# Reshaping a nanobody against a Thermococcus DUF1884 protein

The binder covers a mostly helical surface of a DUF1884 domain-containing protein from Thermococcus. This surface includes an N-terminal helix, a short strand and a helical stretch near the C-terminus, and it mixes charged and hydrophobic side chains.

The target sequence, possibly one domain of the protein, is: MGETLELLRTVIKEIREDGFEPKVALVGPKFAEKAAKELKTLGLNVYVIKELNCDAIIADPRFLGHLRKASRRISLEPLREEKEMWEEIREIGEL

The starting nanobody is: QVQLVESGGGLVQPGGSLRLSCAASGITFRFSIAGWYRQAPGKQRELVARSYTDGSTEYADSVKGRFTISRDNDKSTVYLQMNSLKPEDTAVYYCNIDSLIRRPGEPARSWGQGTQVTVSS

This is the structural model for those sequences.
Amino acid sequence: MGETLELLRTVIKEIREDGFEPKVALVGPKFAEKAAKELKTLGLNVYVIKELNCDAIIADPRFLGHLRKASRRISLEPLREEKEMWEEIREIGEL
Amino acid sequence: QVQLVESGGGLVQPGGSLRLSCAASGITFRFSIAGWYRQAPGKQRELVARSYTDGSTEYADSVKGRFTISRDNDKSTVYLQMNSLKPEDTAVYYCNIDSLIRRPGEPARSWGQGTQVTVSS
């Protein structure tokens, strides 16, 4: 099992342990390129969001406005600034 | 909430050894880049060592062969074994964690409070 699949499964497990059921993956184009096979094996509804670049957000779609427990962000290049990440999520949640 | 607790600093003579520990909580440590930085008086903070998720490591040239970074994912802890210490190693050492998995409101980079290492005769 590759490291990316293990990472994605760990995120899904964490969201479930918090009491939610993740069904949606919002993914940047570079994340989608690196994780295409893994995303298909997980049964998530995948949406490409340009601004996420090499990041992804795994979430329970019933709780997109209440993201602290129902979602996780995955950063394949984790040195990005925190505020850039959460500005992107807040814009999505307002939809 | 992410918390980093550093320990193991102190005063040693040149040629001595110390082992620094940094215990992390509130993160998925297995999927983090864990490292050590240091800052000496009058200098900027610099990378000392870094442990990546795939087990690979990175060291500053000035510490290669003398320092060893390691991690214990079961204890959510990163270590820095410092051997053959020199006066030039005197600094405040900071644990650093870059998380690949984050909750809303959590920082991408987290820092410990720092632990003093002093190497003097």

All structures and changes in binding described here are computed, and none is measured. Residues are numbered sequentially along each chain, with no antibody scheme. Every substitution is in the binder, and each mutant is compared with its parent, the best design so far.

## Arg30→Tyr and Arg102→Phe

How do Arg30→Tyr and Arg102→Phe alter recognition of the target? Predicted recognition worsens sharply. In the parent, Arg30 in CDR1 forms salt bridges with the target's Glu3 and Glu6. Arg102 in CDR3 hydrogen-bonds to the target's Ser75 and, backbone to backbone, to Arg73. The mutant has no reliable pose, and the two substitutions cannot be judged separately.

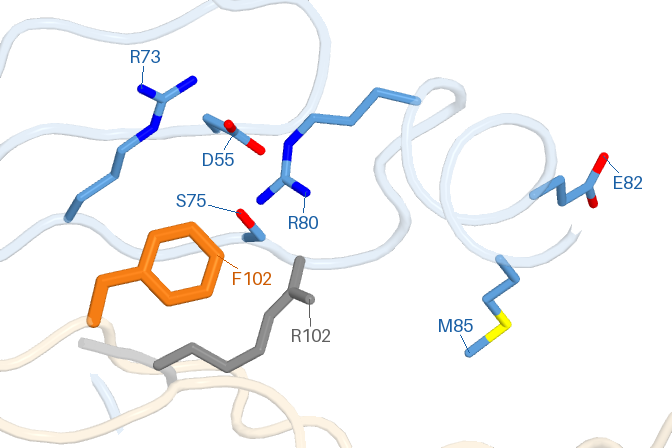
Arg102→Phe is shown with the old side chain gray, the new one orange, and target residues, including Arg73, Ser75 and Met85, blue. Dashes in these pictures mark polar contacts in a single prediction; the description keeps to bonds found in a majority of the models.

## Arg30→Ser

Does Arg30→Ser weaken the interaction? Yes, the predicted weakening is large. Serine is short and neutral, so it cannot replace the salt bridges to the target's Glu3 and Glu6. The binder adopts a different pose, with Ser30 hydrogen-bonded to the target's Glu82, which suggests that the arginine helps fix its orientation.

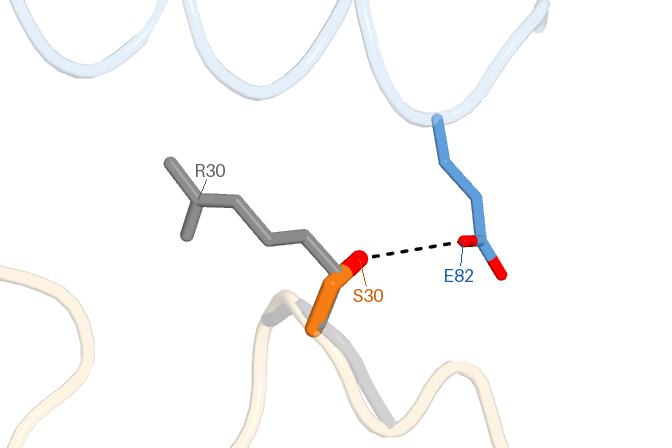
Arg30→Ser is shown with target Glu82, the old binder laid onto the new pose.

## Ile33→Tyr and Thr53→Pro

Do Ile33→Tyr and Thr53→Pro tend to improve or spoil binding? In the prediction, they spoil it. Tyr33 in CDR1 rests against the target's Pro78, as isoleucine does. Pro53 in CDR2, lacking a hydroxyl, gives up threonine's hydrogen bond to the target's Glu3. The pose shifts and Arg30 also loses Glu3, though either substitution could be responsible.

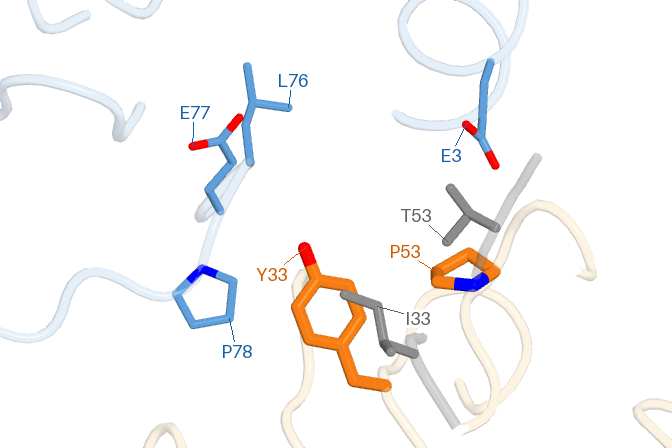
Ile33→Tyr and Thr53→Pro are shown with target Glu3 and Pro78.

## Thr53→Lys

What is the expected effect of Thr53→Lys? It is expected to diminish binding. Lysine replaces the hydrogen bond to the target's Glu3 with a salt bridge, but the pose shifts and Arg30 loses its own bridge to Glu3. The binder's Tyr37 gains contact with the target's Trp86. Threonine may simply fit better in the arrangement that lets Arg30 share Glu3.

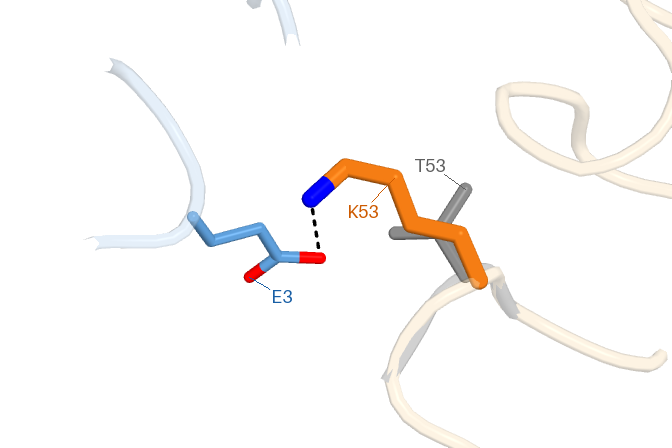
Thr53→Lys is shown with target Glu3, the old binder laid onto the new pose.

## Arg103→Gly

Is it true that with Arg103→Gly the binder holds the target less well? Yes, predicted binding falls. Arg103 in CDR3 reaches three target residues, forming a salt bridge with Asp18, hydrogen-bonding to the backbone of Arg68 and lying against Arg72. Glycine only grazes Arg72. The arginine's contacts apparently outweigh any repulsion from that positive neighbour.

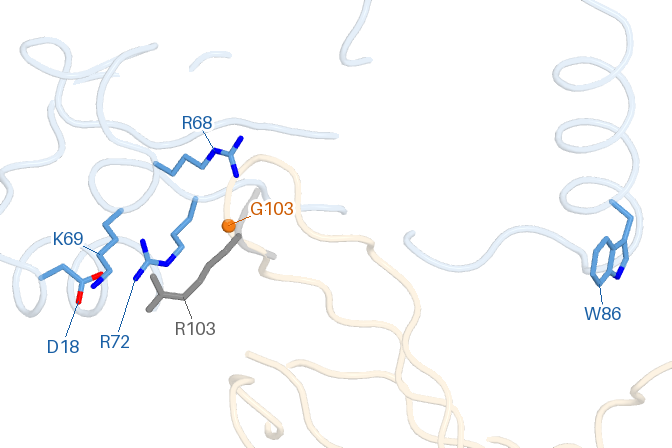
Arg103→Gly is shown with target Asp18, Arg68 and Arg72.

## Asp98→His

What happens when the binder carries Asp98→His? Predicted binding improves, and this mutant becomes the parent. Both residues at this CDR3 position lie against the target's Leu79, so the contacts alone do not explain the gain. Removing a negative charge may help beside a hydrophobic leucine and the target's acidic Glu82.

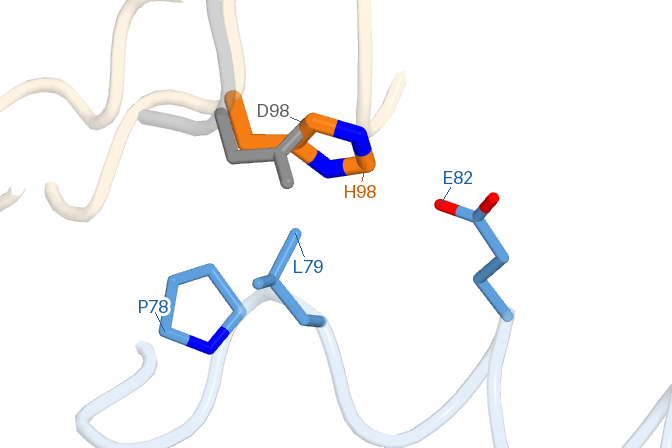
Asp98→His is shown with target Pro78, Leu79 and Glu82.

## Arg109→Asp

How does Arg109→Asp alter recognition? Modelled recognition worsens, and the parent stays. In this parent, Arg109 in CDR3 forms a salt bridge with the target's Glu82, whereas aspartate, probably repelled, finds no lasting partner. The pose shifts: the binder's Ile33, Arg50 and Tyr52 lose packing around the target's Pro78 and Leu79, although Thr28 and Arg102 gain contacts elsewhere.

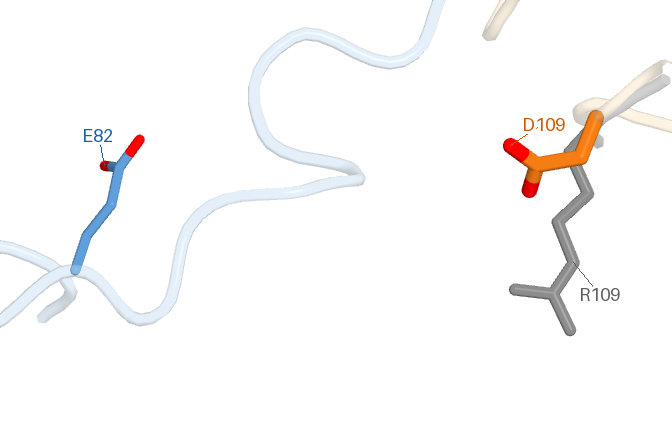
Arg109→Asp is shown with target Glu82.

## Ile101→Tyr

Does Ile101→Tyr weaken the interaction? Yes, the prediction is far worse. Ile101 in CDR3 nestles against the target's Leu7, Val11 and Arg72, where helix and strand meet. With tyrosine, no dependable pose emerges. The site probably suits a compact hydrophobic side chain better than a long ring with a hydroxyl.

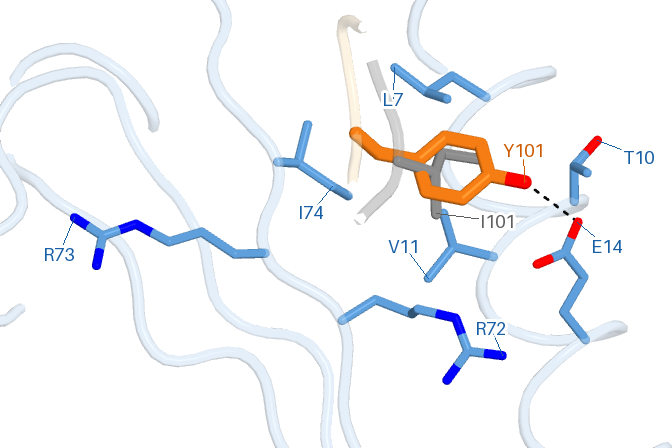
Ile101→Tyr is shown with target Leu7, Val11 and Arg72.

## Ile101→Tyr and Arg102→Gln

Does pairing Ile101→Tyr with Arg102→Gln improve or spoil binding? It spoils predicted binding badly. Tyr101 keeps isoleucine's partners and adds the target's Ile74 and a hydrogen bond to Glu14. Gln102 keeps the backbone bond to the target's Arg73 but loses Ser75. The pose shifts, forming some new contacts while Arg30 loses Glu3, and Ile33 and Arg50 lose Leu79. Extra local contacts seem not to repay disturbing the wider interface.

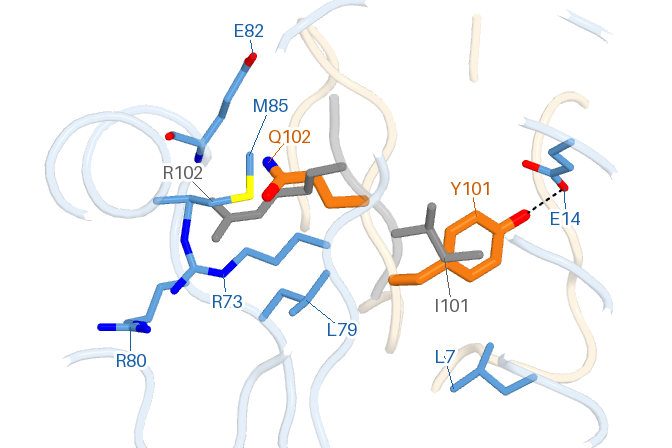
Ile101→Tyr and Arg102→Gln are shown with target Leu7, Glu14, Arg73 and Glu82.

## Arg103→Ala

What should we expect from Arg103→Ala? Binding is expected to diminish. Alanine loses the bonds to the target's Asp18 and Arg68 and merely brushes Ser71 and Arg72. The binder's neighbouring Pro104 also loses its backbone bond to Arg68. Since glycine fares worse too, the missing long, charged side chain is a likelier cause than added flexibility.

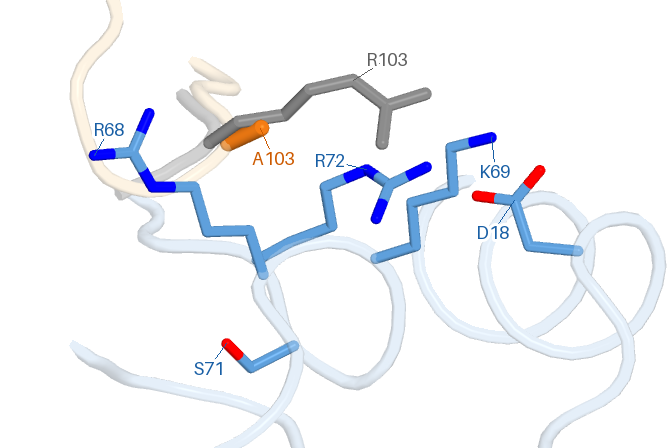
Arg103→Ala is shown with target Asp18, Arg68, Ser71 and Arg72.

## Ile101→Trp

True or false: with Ile101→Trp, the binder no longer matches its parent? True, it is predicted to bind far less well. Isoleucine's fit against the target's Leu7, Val11 and Arg72 gives way to an uncertain pose. Tryptophan is hydrophobic but much bulkier, so, as with tyrosine, shape seems to matter here.

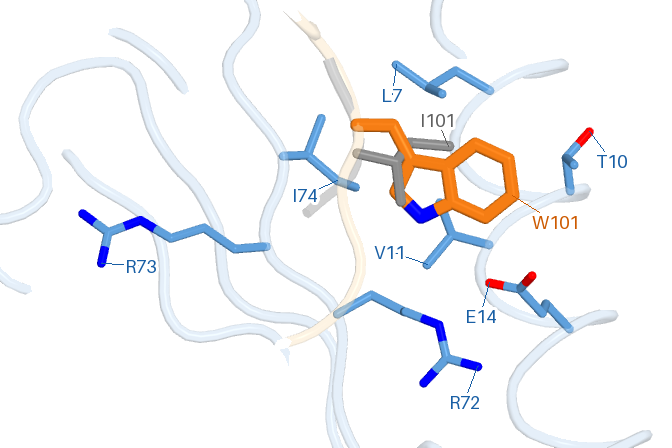
Ile101→Trp is shown with target Leu7, Val11 and Arg72.

## Arg30→His and Ala108→Gln

What happens with Arg30→His and Ala108→Gln? Predicted binding deteriorates greatly. Histidine, shorter and mostly uncharged, holds neither Glu3 nor Glu6 on the target. Gln108 in CDR3 gains a hydrogen bond to the target's Ser75 where alanine has no stable contact, while Arg103 loses its hold on Arg68. The serine mutant makes position 30 a likely culprit, but the glutamine is never tested alone.

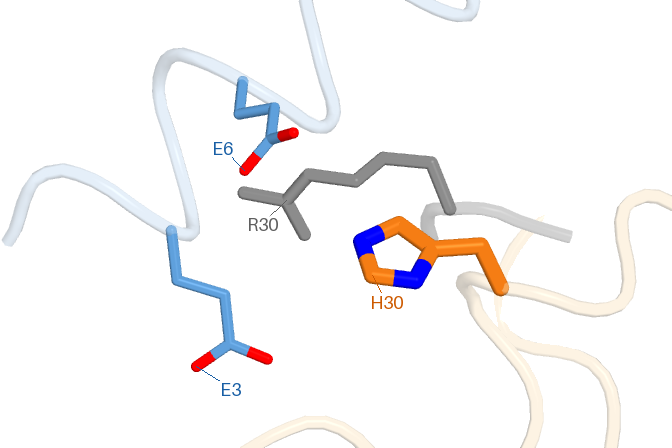
Arg30→His is shown with target Glu3 and Glu6.

## Arg50→Ser and Tyr59→Leu

How do Arg50→Ser and Tyr59→Leu alter recognition? Predicted recognition improves, and both CDR2 substitutions pass into the new parent. Arg50 lies against the target's Leu79, whereas Ser50 packs against and hydrogen-bonds to Glu82 and Trp86. Tyr59 has no lasting contact, but Leu59 hydrogen-bonds through its backbone to the target's Arg90.

The binder's framework Leu47 now meets the target's Met85, and Ile33 meets Glu82, while Tyr52 and His98 leave Leu79. Smaller side chains may let this face settle against the C-terminal helix, though neither substitution can be credited alone.

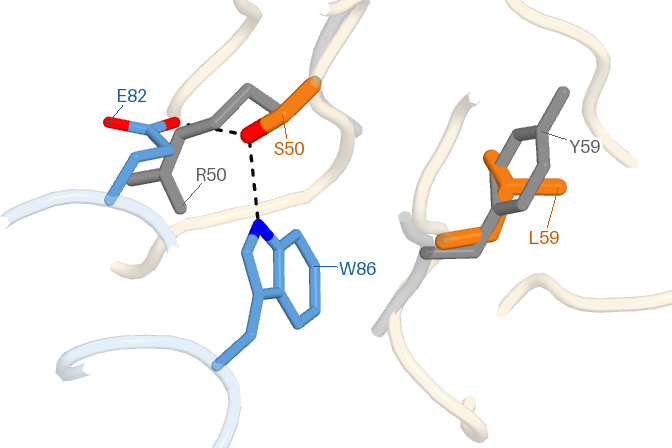
Arg50→Ser and Tyr59→Leu are shown with target Glu82 and Trp86, the old binder laid onto the new pose.

## Ser50→Tyr and Ile101→Asn

Do Ser50→Tyr and Ile101→Asn weaken the interaction? Yes, the modelled loss is large. The binder takes a different pose, in which Tyr50 keeps none of serine's contacts with the target's Glu82 and Trp86. Polar Asn101 leaves the Leu7 and Val11 patch and hydrogen-bonds to the target's Ser75. Bulk at position 50, polarity at 101, or both could be the cause.

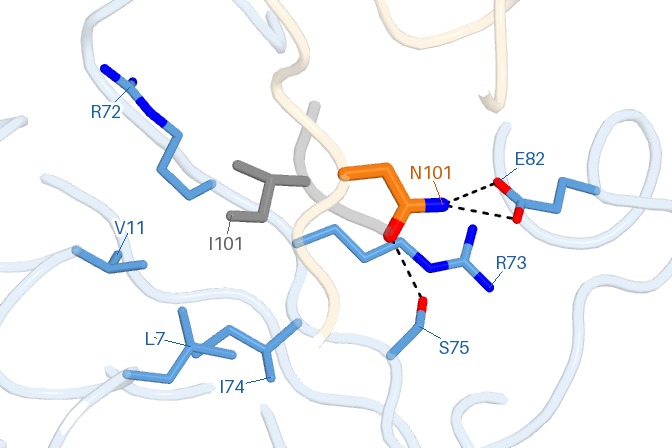
Ile101→Asn is shown with target Leu7, Val11, Arg72 and Ser75.

## Arg30→Glu

Does Arg30→Glu tend to improve or spoil binding? It severely spoils predicted binding, and no convincing pose remains. The salt bridges to the target's Glu3 and Glu6 require a positive partner, and glutamate would face both with their own charge. Since neutral serine also fares much worse, lost attraction probably matters even without repulsion.

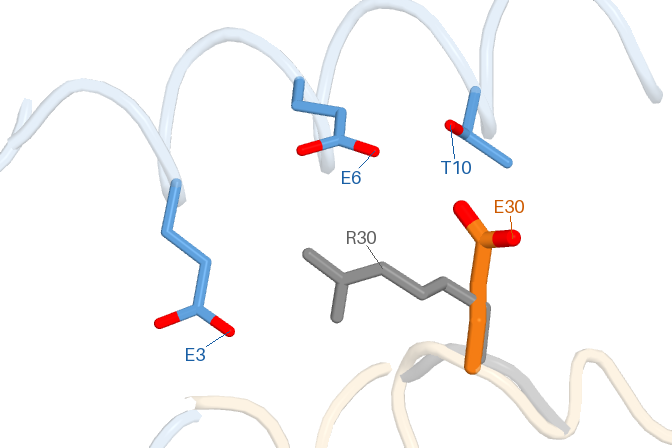
Arg30→Glu is shown with target Glu3, Glu6 and Thr10, the mutant laid onto the earlier design's pose.

## Phe31→Leu and Glu58→Tyr

What is the expected effect of Phe31→Leu with Glu58→Tyr? Binding is expected to diminish greatly. In the parent, Phe31 in CDR1 covers the target's Glu6, Leu7 and Thr10, while Glu58 in CDR2 rests on Trp86 and forms a salt bridge with Arg90. The mutant gives up both a broad ring and a complementary charge, and its uncertain pose does not reveal which matters more.

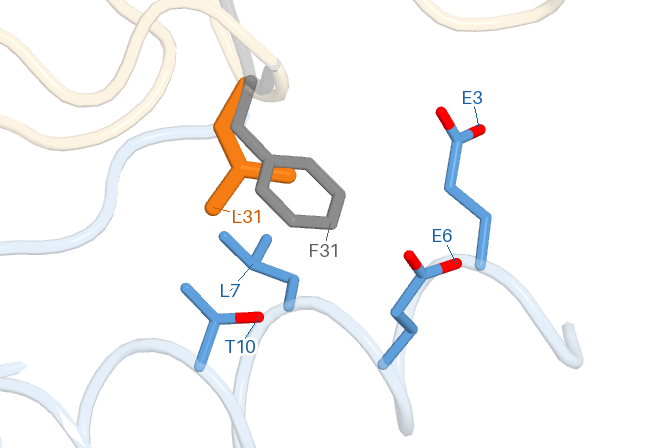
Phe31→Leu is shown with target Glu6, Leu7 and Thr10, the mutant laid onto the earlier design's pose.

## Leu59→Phe and Arg102→Leu

Is it true that Leu59→Phe with Arg102→Leu binds less well than the parent? Yes, far less well in the prediction, with no trustworthy pose. The parent's Leu59 and Arg102 bond through their backbones to the target's Arg90 and Arg73, respectively. New side chains could in principle preserve such bonds, so these contacts do not explain the loss.

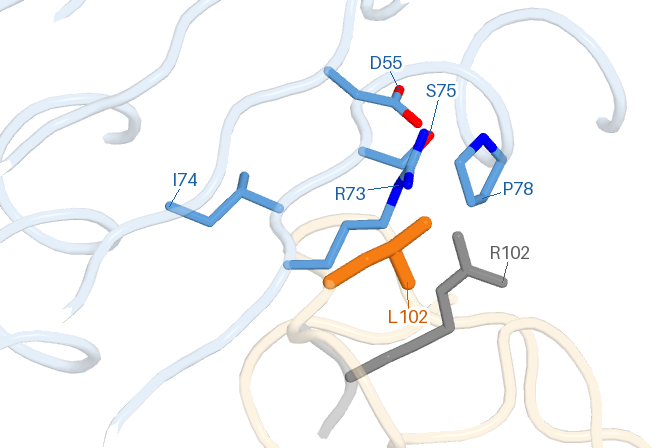
Arg102→Leu is shown with target Asp55, Arg73 and Ser75, the mutant laid onto the earlier design's pose.

## Arg30→Ala and Leu59→His

What happens when the binder carries Arg30→Ala and Leu59→His? Predicted binding deteriorates steeply, and the pose is unresolved. Alanine cannot form salt bridges with the target's Glu3 and Glu6, and the fate of position 59's backbone bond to Arg90 is unknown. The result matches the other Arg30 mutants, so it says little about histidine.

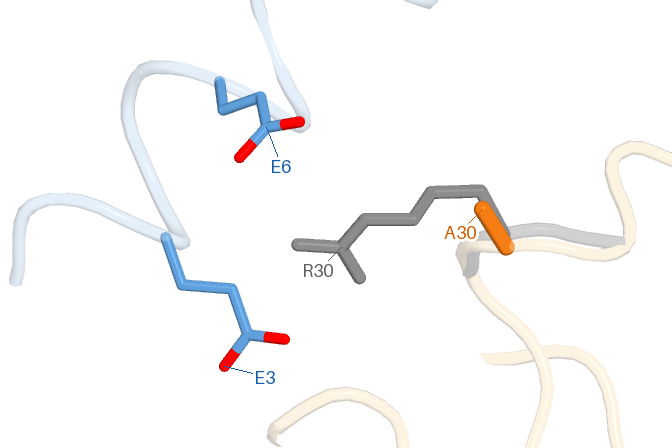
Arg30→Ala is shown with target Glu3 and Glu6, the mutant laid onto the earlier design's pose.

## What this target wants from a binder

The best design carries Arg50→Ser, Tyr59→Leu and Asp98→His. It is predicted to bind far better than the starting nanobody, and its interface is modelled with confidence.

Its sequence is: QVQLVESGGGLVQPGGSLRLSCAASGITFRFSIAGWYRQAPGKQRELVASSYTDGSTELADSVKGRFTISRDNDKSTVYLQMNSLKPEDTAVYYCNIHSLIRRPGEPARSWGQGTQVTVSS

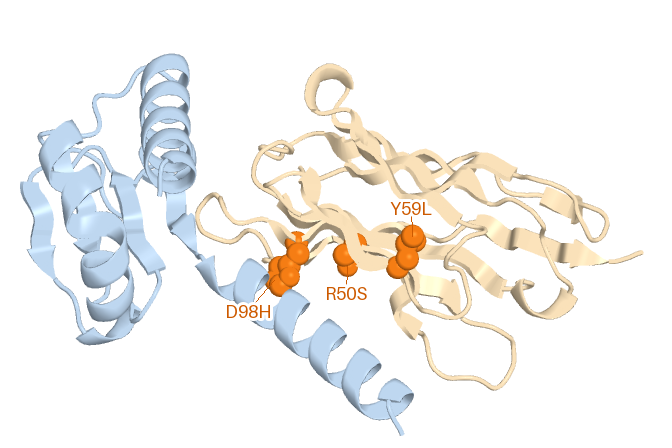
The whole final complex is shown with the target pale blue, the binder pale orange, and side chains that differ from the start as orange spheres.

The predictions favor positive side chains facing the target's acidic residues: binder Arg30 at Glu3 and Glu6, Arg103 at Asp18, and Arg109 at Glu82. They also favor compact, hydrophobic Ile101 against the target's Leu7 and Val11, and the small hydroxyl-bearing Thr53 at Glu3. The binder's Leu100 and Arg102 pair their backbones with the target's strand. Phe31 and Arg102 are prudent to keep, though neither is changed alone.

Along the target's C-terminal helical stretch, the predictions favor histidine over aspartate at binder position 98, which finally lies against Pro78 and Glu81. They also favor Ser50 together with Leu59, in an arrangement where the serine bonds to the target's Glu82 and Trp86, binder Leu47 covers Met85, Trp86 and Ile89, and binder Glu58 pairs with Arg90.

They argue against losing the charge at binder position 30, reversing it at 109, truncating 103 or placing a large aromatic ring at 101. A new contact is also a poor trade in these predictions when it comes with a shift that pulls Arg30 away from the target's Glu3.